Nanobody mutations against a hydrogenase expression/formation protein

The target is a hydrogenase expression/formation protein from Hyphomicrobiales, possibly one domain of it, and the binder is a nanobody, numbered straight along its chain.

Target sequence: MSTALINALAERHGLAVVNEAMVDSFLDAHEHTLLFFPGDAERLVESSDAAVILGELMKVFGDRIAPALVDKASERLLQRRYRFTAFPAMVFLRGRGYLGCITRLLDWQDYLGEIEALLGRDVSEPPPFRMPATQHPQGLPNGSRFDASSGDMP

Starting nanobody, the first incumbent: QVQLVESGGGLVQPGGSLRLSCAASGFTVSDYNMYWVRQAPGKGPEWLSHMSAKSGKTKYTDSVKGRFTISRDNAKNTLYLQMNSLKPDDTAVYYCVARQRGDLSKWYWGQGTQVTVSS

Co-folded model of the target and the binder:
């Protein structure tokens, strides 16, 4: 990925962009990281609430948590690594260690409380990945989904 | 206008050392999150090191930990990367990167400096 391409993506989304090949180096370079998974790239603009919320969160947490946008091509691979089931998602890490994720829009006070709890937690394995109903290879019958945020076990 | 200008790259033998500099203008280096990132030919970028804006805490990726040291000189508004025990795998263009704390639209990159490690 060229420097010009990295700069263009960062300017457009206001975030560092990471893919599967470089995510571990990004994580190693920070004590805490927030990986943002916007989901459907055609709807990134329509996911503006999550991006606006992320921007406001970084005004509070930006000296403690480094944000990064997960490249579209890597979203499914890293979704499997962190075992969340819904987009958009915010995955929180200490180094390479998993702390937890948020996959729903919350009110402001709940974000603040949830993130502080995540930052005080020991690293853990991501929760078991759960897909709704077993039938088709594409996974999601009739709009069902898991809420992976409830799987922060320990 | 914000600018970052890297210097100090060059050709060095394996086991050698180099010190990269990044002269910053248009902002105060201690107010920004500062990074070194490298890109080898045909590979994606690798984030090597971070110095936190507020605390000045440093972090390193595993491949350079113990060999590379990030530092800054606030009086000169300059970021440094001391690179020791260089290996051929360290051959890359090295970039200084700055991110304003709390403002996700403000990432700045220098033009880069070439480091070549070859016998």
């Amino acid at each position: 990925m060229s420097t010009a391409l990295i700069n263009a993506l960062a300017e457009r989304h206001g975030l560092a962009v990471v893919n599967e090949a470089m995510v571990d180096s990004f994580l190693d370079a920070h004590e805490h990281t927030l990986l943002f998974f916007p989901g459907d790239a055609e709807r990134l603009v329509e996911s503006s609430d999550a991006a606006v919320i992320l921007g406001e969160l970084m005004k509070v947490f930006g000296d403690r948590i480094a944000p990064a946008l997960v490249d579209k091509a890597s979203e499914r691979l890293l979704q499997r690594r962190y075992r969340f089931t819904a987009f958009p998602a915010m995955v929180f890490l200490r180094g390479r260690g998993y702390l937890g994720c948020i996959t729903r829009l919350l009110d402001w006070q709940d974000y603040l409380g949830e993130i502080e709890a995540l930052l005080g937690r020991d690293v853990s394995e991501p929760p078991p990945f759960r897909m709704p109903a077993t039938q088709h290879p594409q996974g999601l019958p009739n709009g069902s989904r898991f809420d992976a945020s409830s799987g922060d076990m320990p | 206008q914000v600018q970052l200008v890297e210097s100090g790259g060059g050709l060095v033998q394996p086991g050698g050392s180099l010190r990269l500099s990044c002269a910053a203008s248009g902002f105060t280096v201690s107010d920004y999150n500062m990074y070194w990132v490298r890109q080898a030919p045909g590979k994606g970028p690798e984030w090597l090191s971070h110095m936190s804006a507020k605390s000045g805490k440093t972090k390193y990726t595993d491949s350079v930990k113990g060999r590379f040291t990030i530092s800054r000189d606030n009086a000169k508004n300059t970021l440094y990367l001391q690179m020791n025990s260089l290996k051929p795998d360290d051959t890359a263009v090295y970039y200084c990167v700055a991110r304003q704390r709390g403002d996700l639209s403000k990432w700045y990159w220098g033009q880069g400096t070439q480091v070549t490690v070859s016998s």

Nothing here is measured: every structure, and every effect on binding, is a computed prediction.

Round 1. Three mutations arrive together: Y to R at position 35 in CDR1, K to R at position 59 in CDR2, and L to D at position 104 in CDR3. The incumbent has no reliably modelled pose, so we can't say what the old residues touch. It is the triple variant whose binding we assess here, and that binding is predicted to be weaker than the incumbent's. The new pose is uncertain too. Trading greasy L104 for a charge may hurt, but the three changes can't be separated. The incumbent stays.

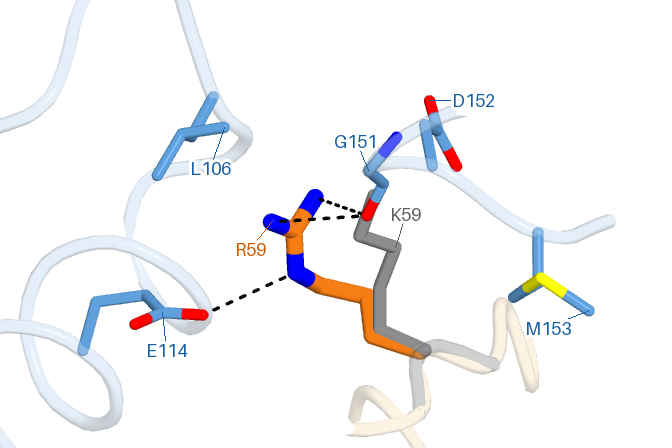
Y35R, K59R and L104D round: K59R with the old side chain in gray, the new one in orange and target residues, including L106 and E114, in blue. Each close-up shows one of several predicted models, with close polar atoms joined by dashes; a bond that most other predictions lack is treated as absent in the text.

Round 2. Now a single mutation, K to L at position 57 in CDR2. What K57 touches is still unresolved. One would expect this variant, compared with the incumbent, to bind the target more weakly. The model gives L57 no dependable contacts either. A positive charge has gone and a greasy side chain has come in, and losing that charge is a possible cost. The incumbent stays.

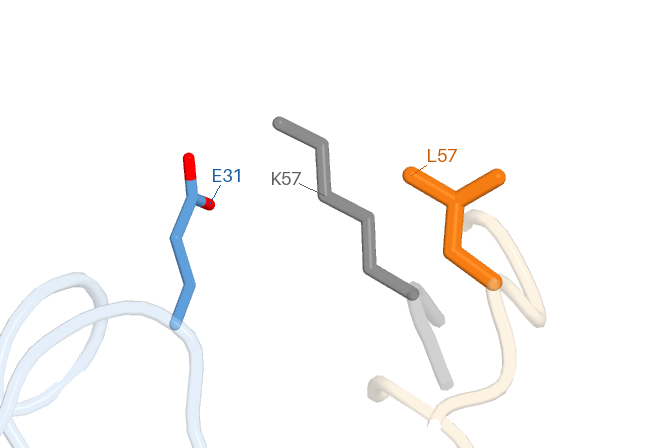
K57L, shown with E31 of the target.

Round 3. In CDR3, G to R at position 102. The glycine has no side chain, and its surroundings aren't settled. The predicted effect on binding goes down as unfavorable. The contacts of R102 are equally unclear, so the reason is a guess: a long, charged side chain may not fit where there was none. The incumbent stays.

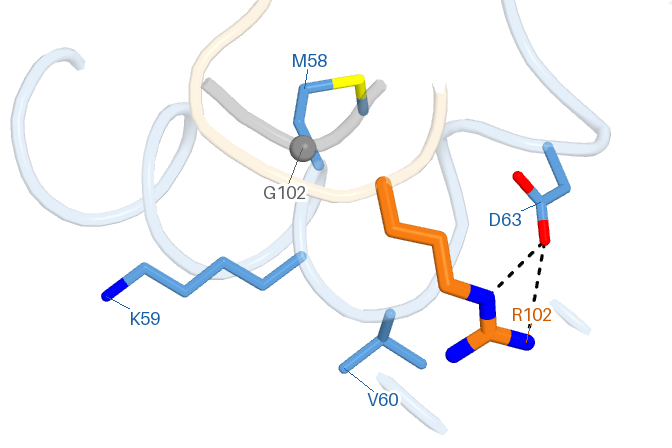
G102R, shown with M58, K59, V60 and D63 of the target.

Round 4. Back to CDR2, with S to N at position 52. Both residues are polar, N being somewhat larger, and the old one has no contact we can trust. What this mutation does to binding, by prediction, is weaken it. N52 has no trustworthy contact either, so nothing in the structure explains the result. The incumbent stays.

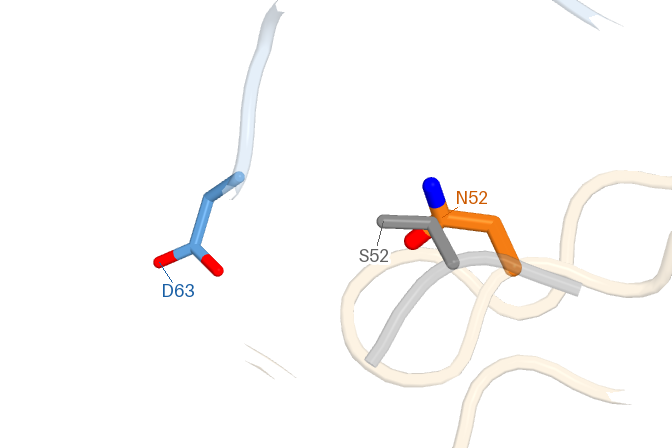
S52N, shown with D63 of the target.

Round 5. Three mutations again: S to G at position 52 and K to H at position 54, both in CDR2, plus R to Y at position 99 in CDR3. None of the old residues has a clear partner yet. The thing to know about this trio is that it is predicted to weaken the interaction with the target. The new side chains can't be placed confidently, and the loss can't be pinned on any one of them. The incumbent stays.

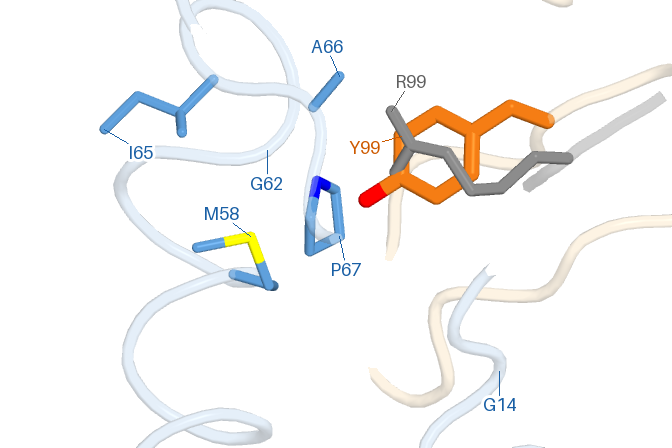
R99Y, from the round with S52G and K54H, shown with target residues including G62, A66 and P67.

Round 6. Position 52 once more, this time S to R, a small polar side chain to a long charged one. The old contacts remain unknown. It is the S52R variant we assess here, and its binding is predicted to be weaker than the incumbent's. The pose stays unreliable, so the contacts don't tell us why. The incumbent stays.

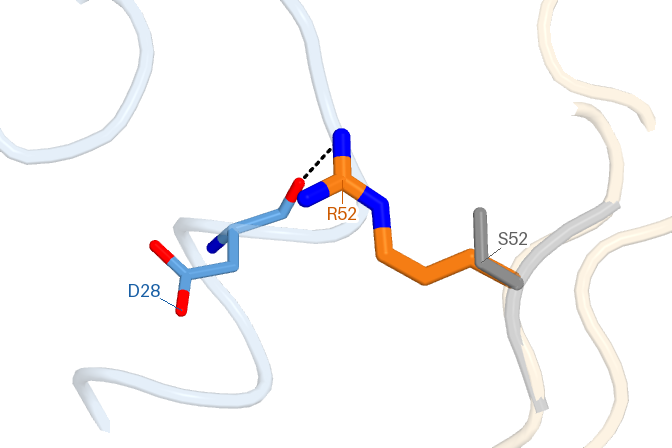
S52R, shown with D28 of the target.

Round 7. In CDR3, R to M at position 101. Again, we can't say what R101 touches in the incumbent. One would expect this variant to bind the target more tightly than the incumbent does. Now the model places the residue: M101 lies against the target's D63. That doesn't explain the gain, since methionine can't pair with an acid's charge. The mutation is carried forward, and M101 joins the incumbent.

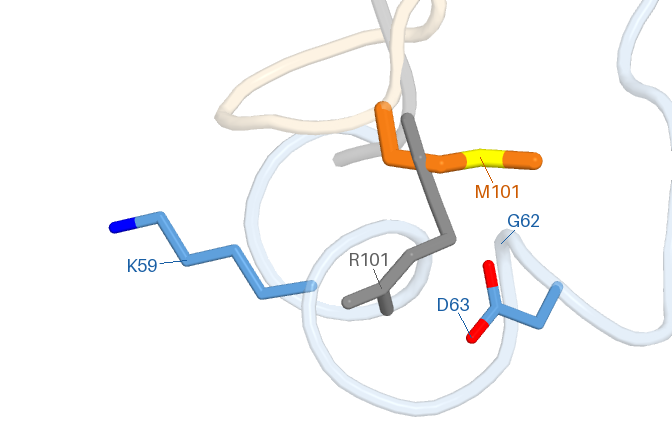
R101M, shown with K59, G62 and D63 of the target.

Round 8. Two mutations: N to H at position 33 in CDR1, and W to L at position 107 in CDR3. N33 has no lasting contact with the target, while W107 rests on the target's A16. The predicted effect on binding is favorable. H33 now comes lightly up to the target's G62 and D63, and L107 keeps the contact with A16. Perhaps the smaller greasy residue is enough beside a small alanine, but we can't divide the credit. Both are carried forward.

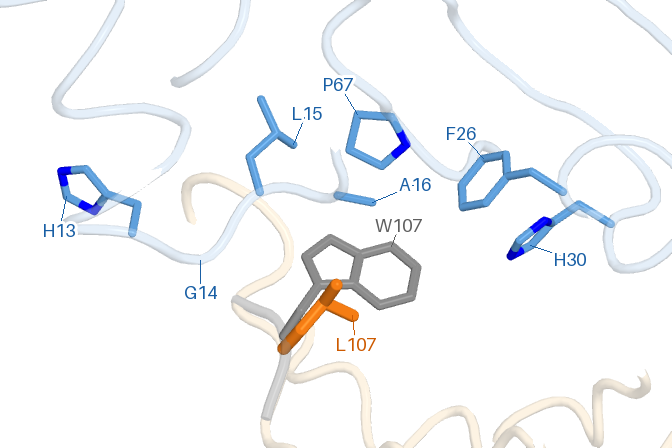
W107L, from the round with N33H, shown with target residues including G14, A16 and F26.

Round 9. R to I at position 99 in CDR3. In the incumbent, the R99 side chain hydrogen-bonds to the backbone of the target's G62 and lies along A66. What this mutation does to binding, the prediction says, is weaken it greatly. The variant has no dependable pose. Isoleucine can touch an alanine but can't make a side-chain hydrogen bond, which probably matters. The incumbent stays.

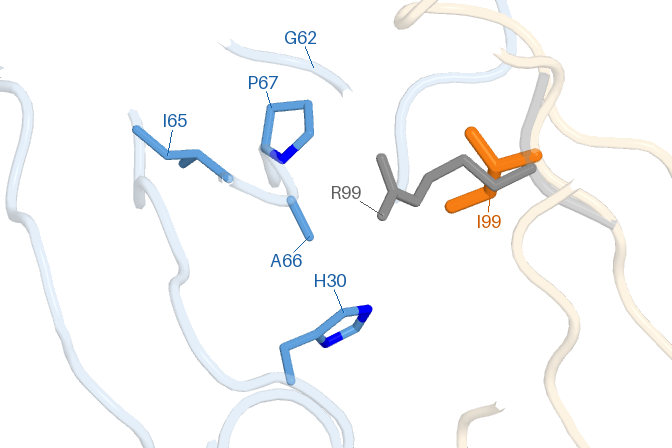
R99I laid onto the earlier design's pose, with G62, A66 and neighboring target residues.

Round 10. Same position, now R to E. The old residue is the same arginine, bonded to the backbone of the target's G62 and touching A66. The thing to know about this mutation is that it is predicted to weaken the interaction with the target by a large margin. No reliable contacts emerge for E99. It is polar, but shorter and of opposite charge, so it is likely a poor stand-in for arginine. The incumbent stays.

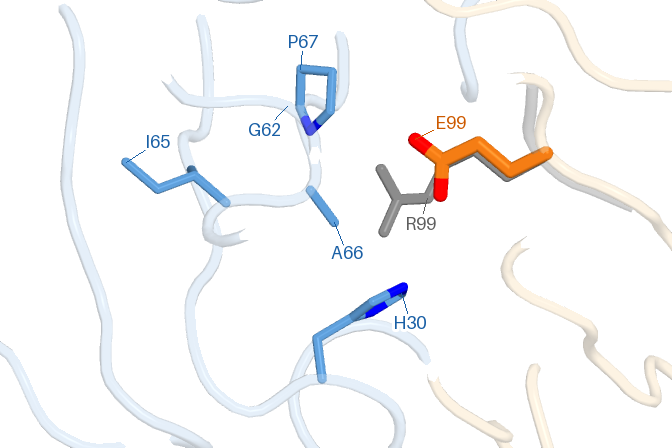
R99E laid onto the earlier design's pose, with G62, A66 and neighboring target residues.

Round 11. Two CDR3 mutations: R to L at position 99 and S to N at position 105. R99 holds G62 and A66 as before, and S105 sits against the target's P67. It is the double variant we assess, and its binding is predicted to be far weaker than the incumbent's. Neither new residue is placed with confidence. Leucine, like isoleucine, can't replace arginine's hydrogen bond, though N105 may share the blame. The incumbent stays.

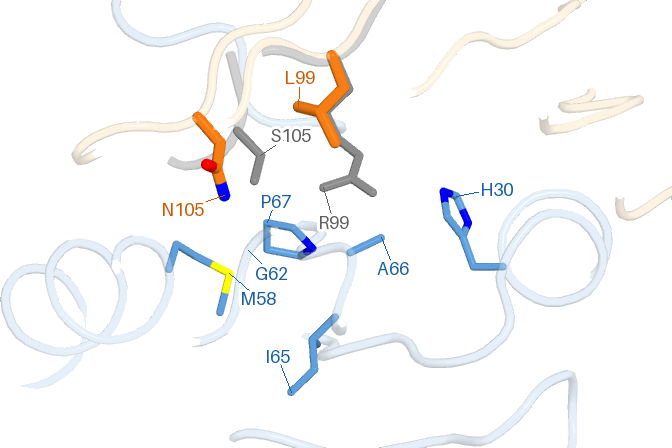
R99L and S105N laid onto the earlier design's pose, with target residues including G62, A66 and P67.

Round 12. Y to T at position 35 in CDR1, with K to Y at position 59 in CDR2. Y35 hydrogen-bonds to the target's H30 and leans on it; K59 lies along the target's A29, H30 and E31. One would expect this variant to bind the target much more weakly than the incumbent. Its contacts can't be read with confidence. Losing the tyrosine's ring and the lysine's charge could each contribute. The incumbent stays.

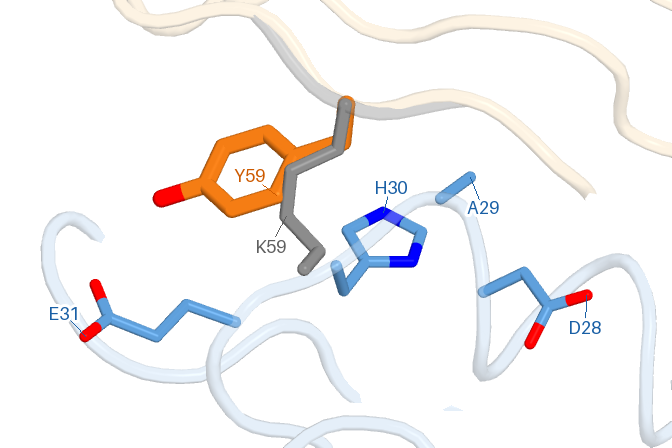
K59Y, from the round with Y35T, laid onto the earlier design's pose with D28, A29, H30 and E31 of the target.

Round 13. In CDR3, D to Y at position 103. D103 touches the target's K59. The predicted effect on binding is favorable. Y103 keeps K59 and reaches the target's G55 and E56 as well, while M101 picks up a contact with G62. The likely reason is the larger aromatic side chain, which covers more surface. The mutation is carried forward.

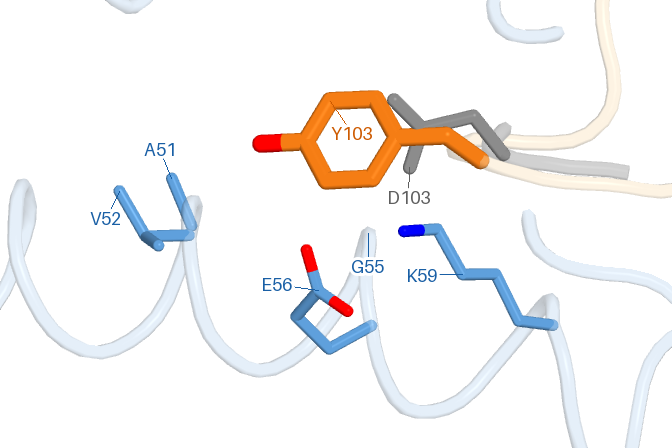
D103Y, shown with A51, V52, G55, E56 and K59 of the target.

Round 14. Three mutations: H to Y at position 33 in CDR1, then G to D at position 102 and L to Y at position 107 in CDR3. H33 hydrogen-bonds to the target's D63; G102 only grazes G55, M58 and K59; L107 pairs backbone to backbone with G14 and rests on A16. What this trio does to binding, by prediction, is weaken it severely. The pose is no longer trustworthy, and no single mutation can be blamed. The incumbent stays.

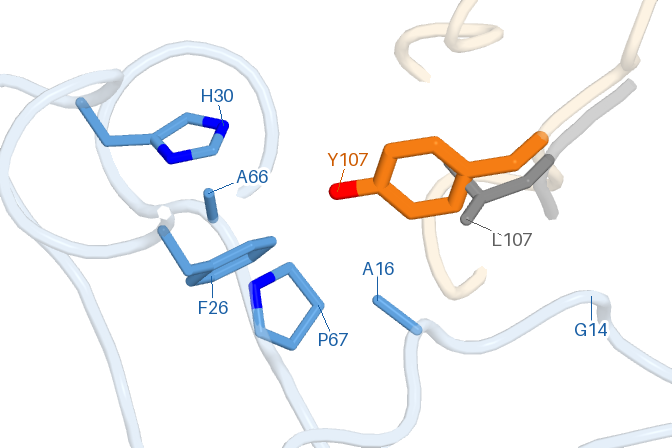
L107Y, from the round with H33Y and G102D, shown with target residues including G14, A16 and F26.

Round 15. Three CDR3 mutations: Q to D at position 100, M to R at position 101, and K to R at position 106. Q100 has no lasting contact, M101 touches the target's G62 and D63, and K106 touches H13. The thing to know about this trio is that it is predicted to strengthen the interaction with the target. R101 forms a salt bridge with D63; R106 keeps H13 and adds a side-chain hydrogen bond to the backbone of R12; D100 still touches nothing steadily. Opposite charges at D63 probably help, but the gain belongs to the set. All three are carried forward, which returns position 101 to its starting arginine.

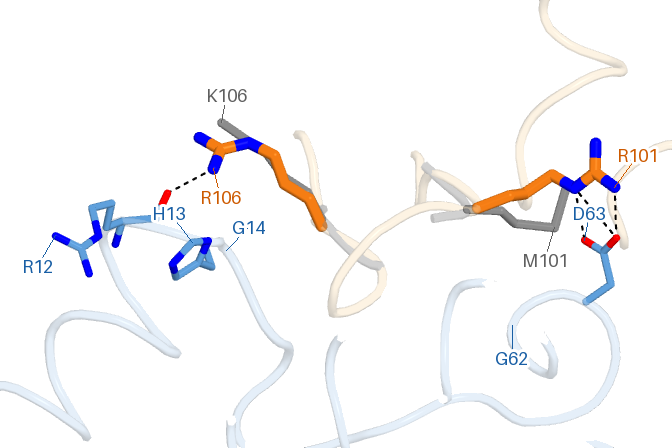
M101R and K106R, from the round with Q100D, shown with R12, H13, G14, G62 and D63 of the target.

Round 16. S to T at position 105 in CDR3, a small step up in size. S105 sits against the target's P67. It is the S105T variant we assess, and its binding is predicted to be far weaker than the incumbent's. T105 keeps P67 and adds L15, and R106 gains a backbone pairing with H13. But Y103 loses E56 and L104 loses L54. The extra bulk may shift the loop. The incumbent stays.

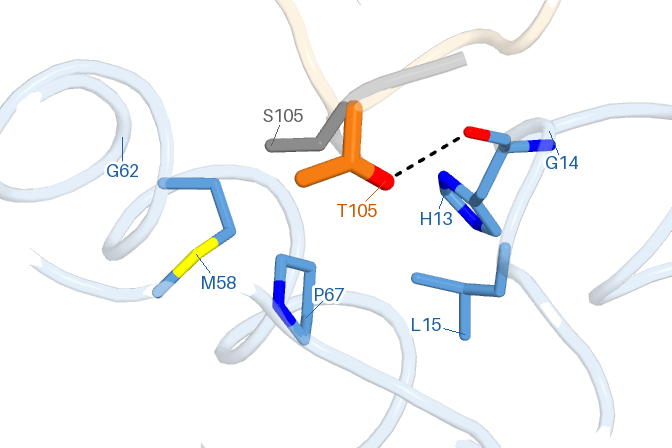
S105T, shown with target residues including L15, M58 and P67.

Round 17. Position 105 again, now S to Y, a much larger change beside the same P67. One would expect this variant to bind the target far more weakly than the incumbent. Y105 keeps P67 and adds M58, and the framework residues K43, E46 and W47 gain contacts. In exchange, H33 no longer rests on D63, P45 loses M22 and H50 loses H30. Bulk here seems to disturb contacts elsewhere. The incumbent stays.

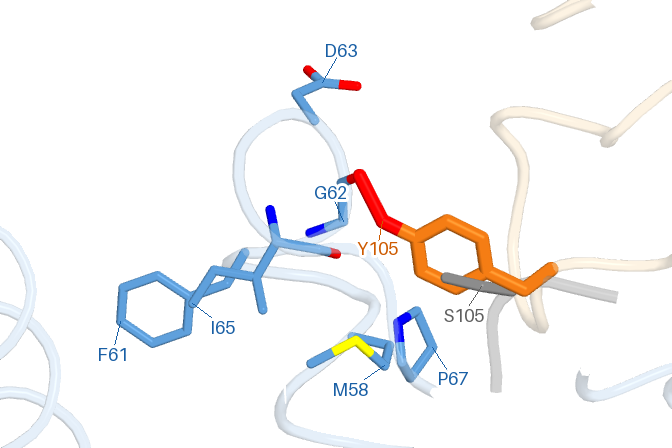
S105Y, shown with target residues including M58, D63 and P67.

Round 18. Three mutations: H to Y at position 33 in CDR1, with R to T at position 99 and G to A at position 102 in CDR3. H33 bonds to the target's D63, R99 to the backbone of G62, and G102 lightly meets G55, M58 and K59. The predicted effect on binding is strongly unfavorable. No dependable pose remains. Threonine is polar but too short to mimic arginine, a likely part of the loss. The incumbent stays.

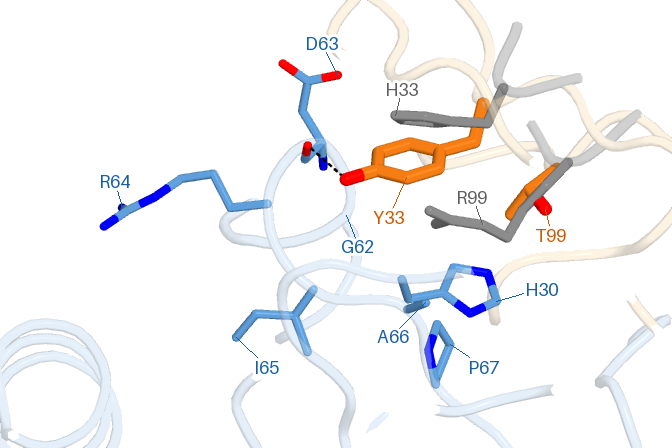
H33Y and R99T, from the round with G102A, shown with target residues including G62, D63 and A66.

So the round 15 design is the overall best, predicted to bind far better than the starting nanobody, and with a confidently modelled interface. It differs from the start by N33H, Q100D, D103Y, K106R and W107L.

Final nanobody: QVQLVESGGGLVQPGGSLRLSCAASGFTVSDYHMYWVRQAPGKGPEWLSHMSAKSGKTKYTDSVKGRFTISRDNAKNTLYLQMNSLKPDDTAVYYCVARDRGYLSRLYWGQGTQVTVSS

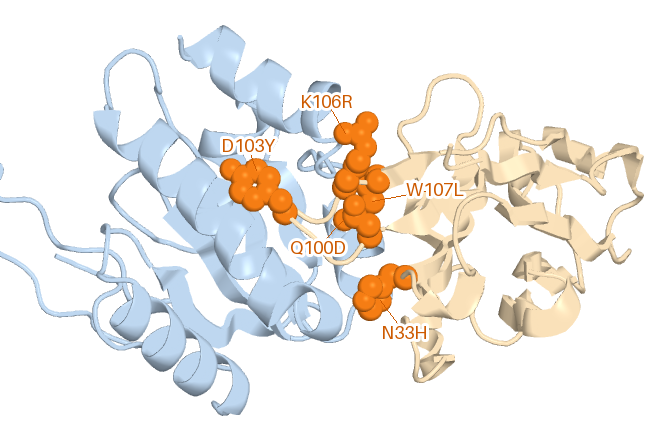
The whole final complex, target in pale blue and nanobody in pale orange, with side chains that differ from the start as orange spheres.

What does this target want from a binder? The predictions favor a CDR3 that does most of the work. Position 99 wants arginine, for the backbone of G62 and for A66: every replacement tried loses, two of them on their own. Position 105 wants a small serine beside P67, since both T and Y alone cost a great deal. Position 103 favors a broad aromatic over G55, E56 and K59. Position 104 offers a greasy leucine to L9 and L54, and position 107 seems to suit leucine at A16, though its changes always came with others. Arginine at 101 and 106 fits D63 and the R12 backbone, but methionine at 101 also beat arginine in an earlier background, so that preference is unsettled.

From the other loops, the predictions favor K57, whose positive charge meets E31, along with Y35 and K59 around H30, and H33 at D63; the evidence for those last three comes only from combined changes. What to avoid is bulk at 105, loss of the arginine at 99, and probably any side chain at 102. Leave S52 alone too, even though no contact explains why.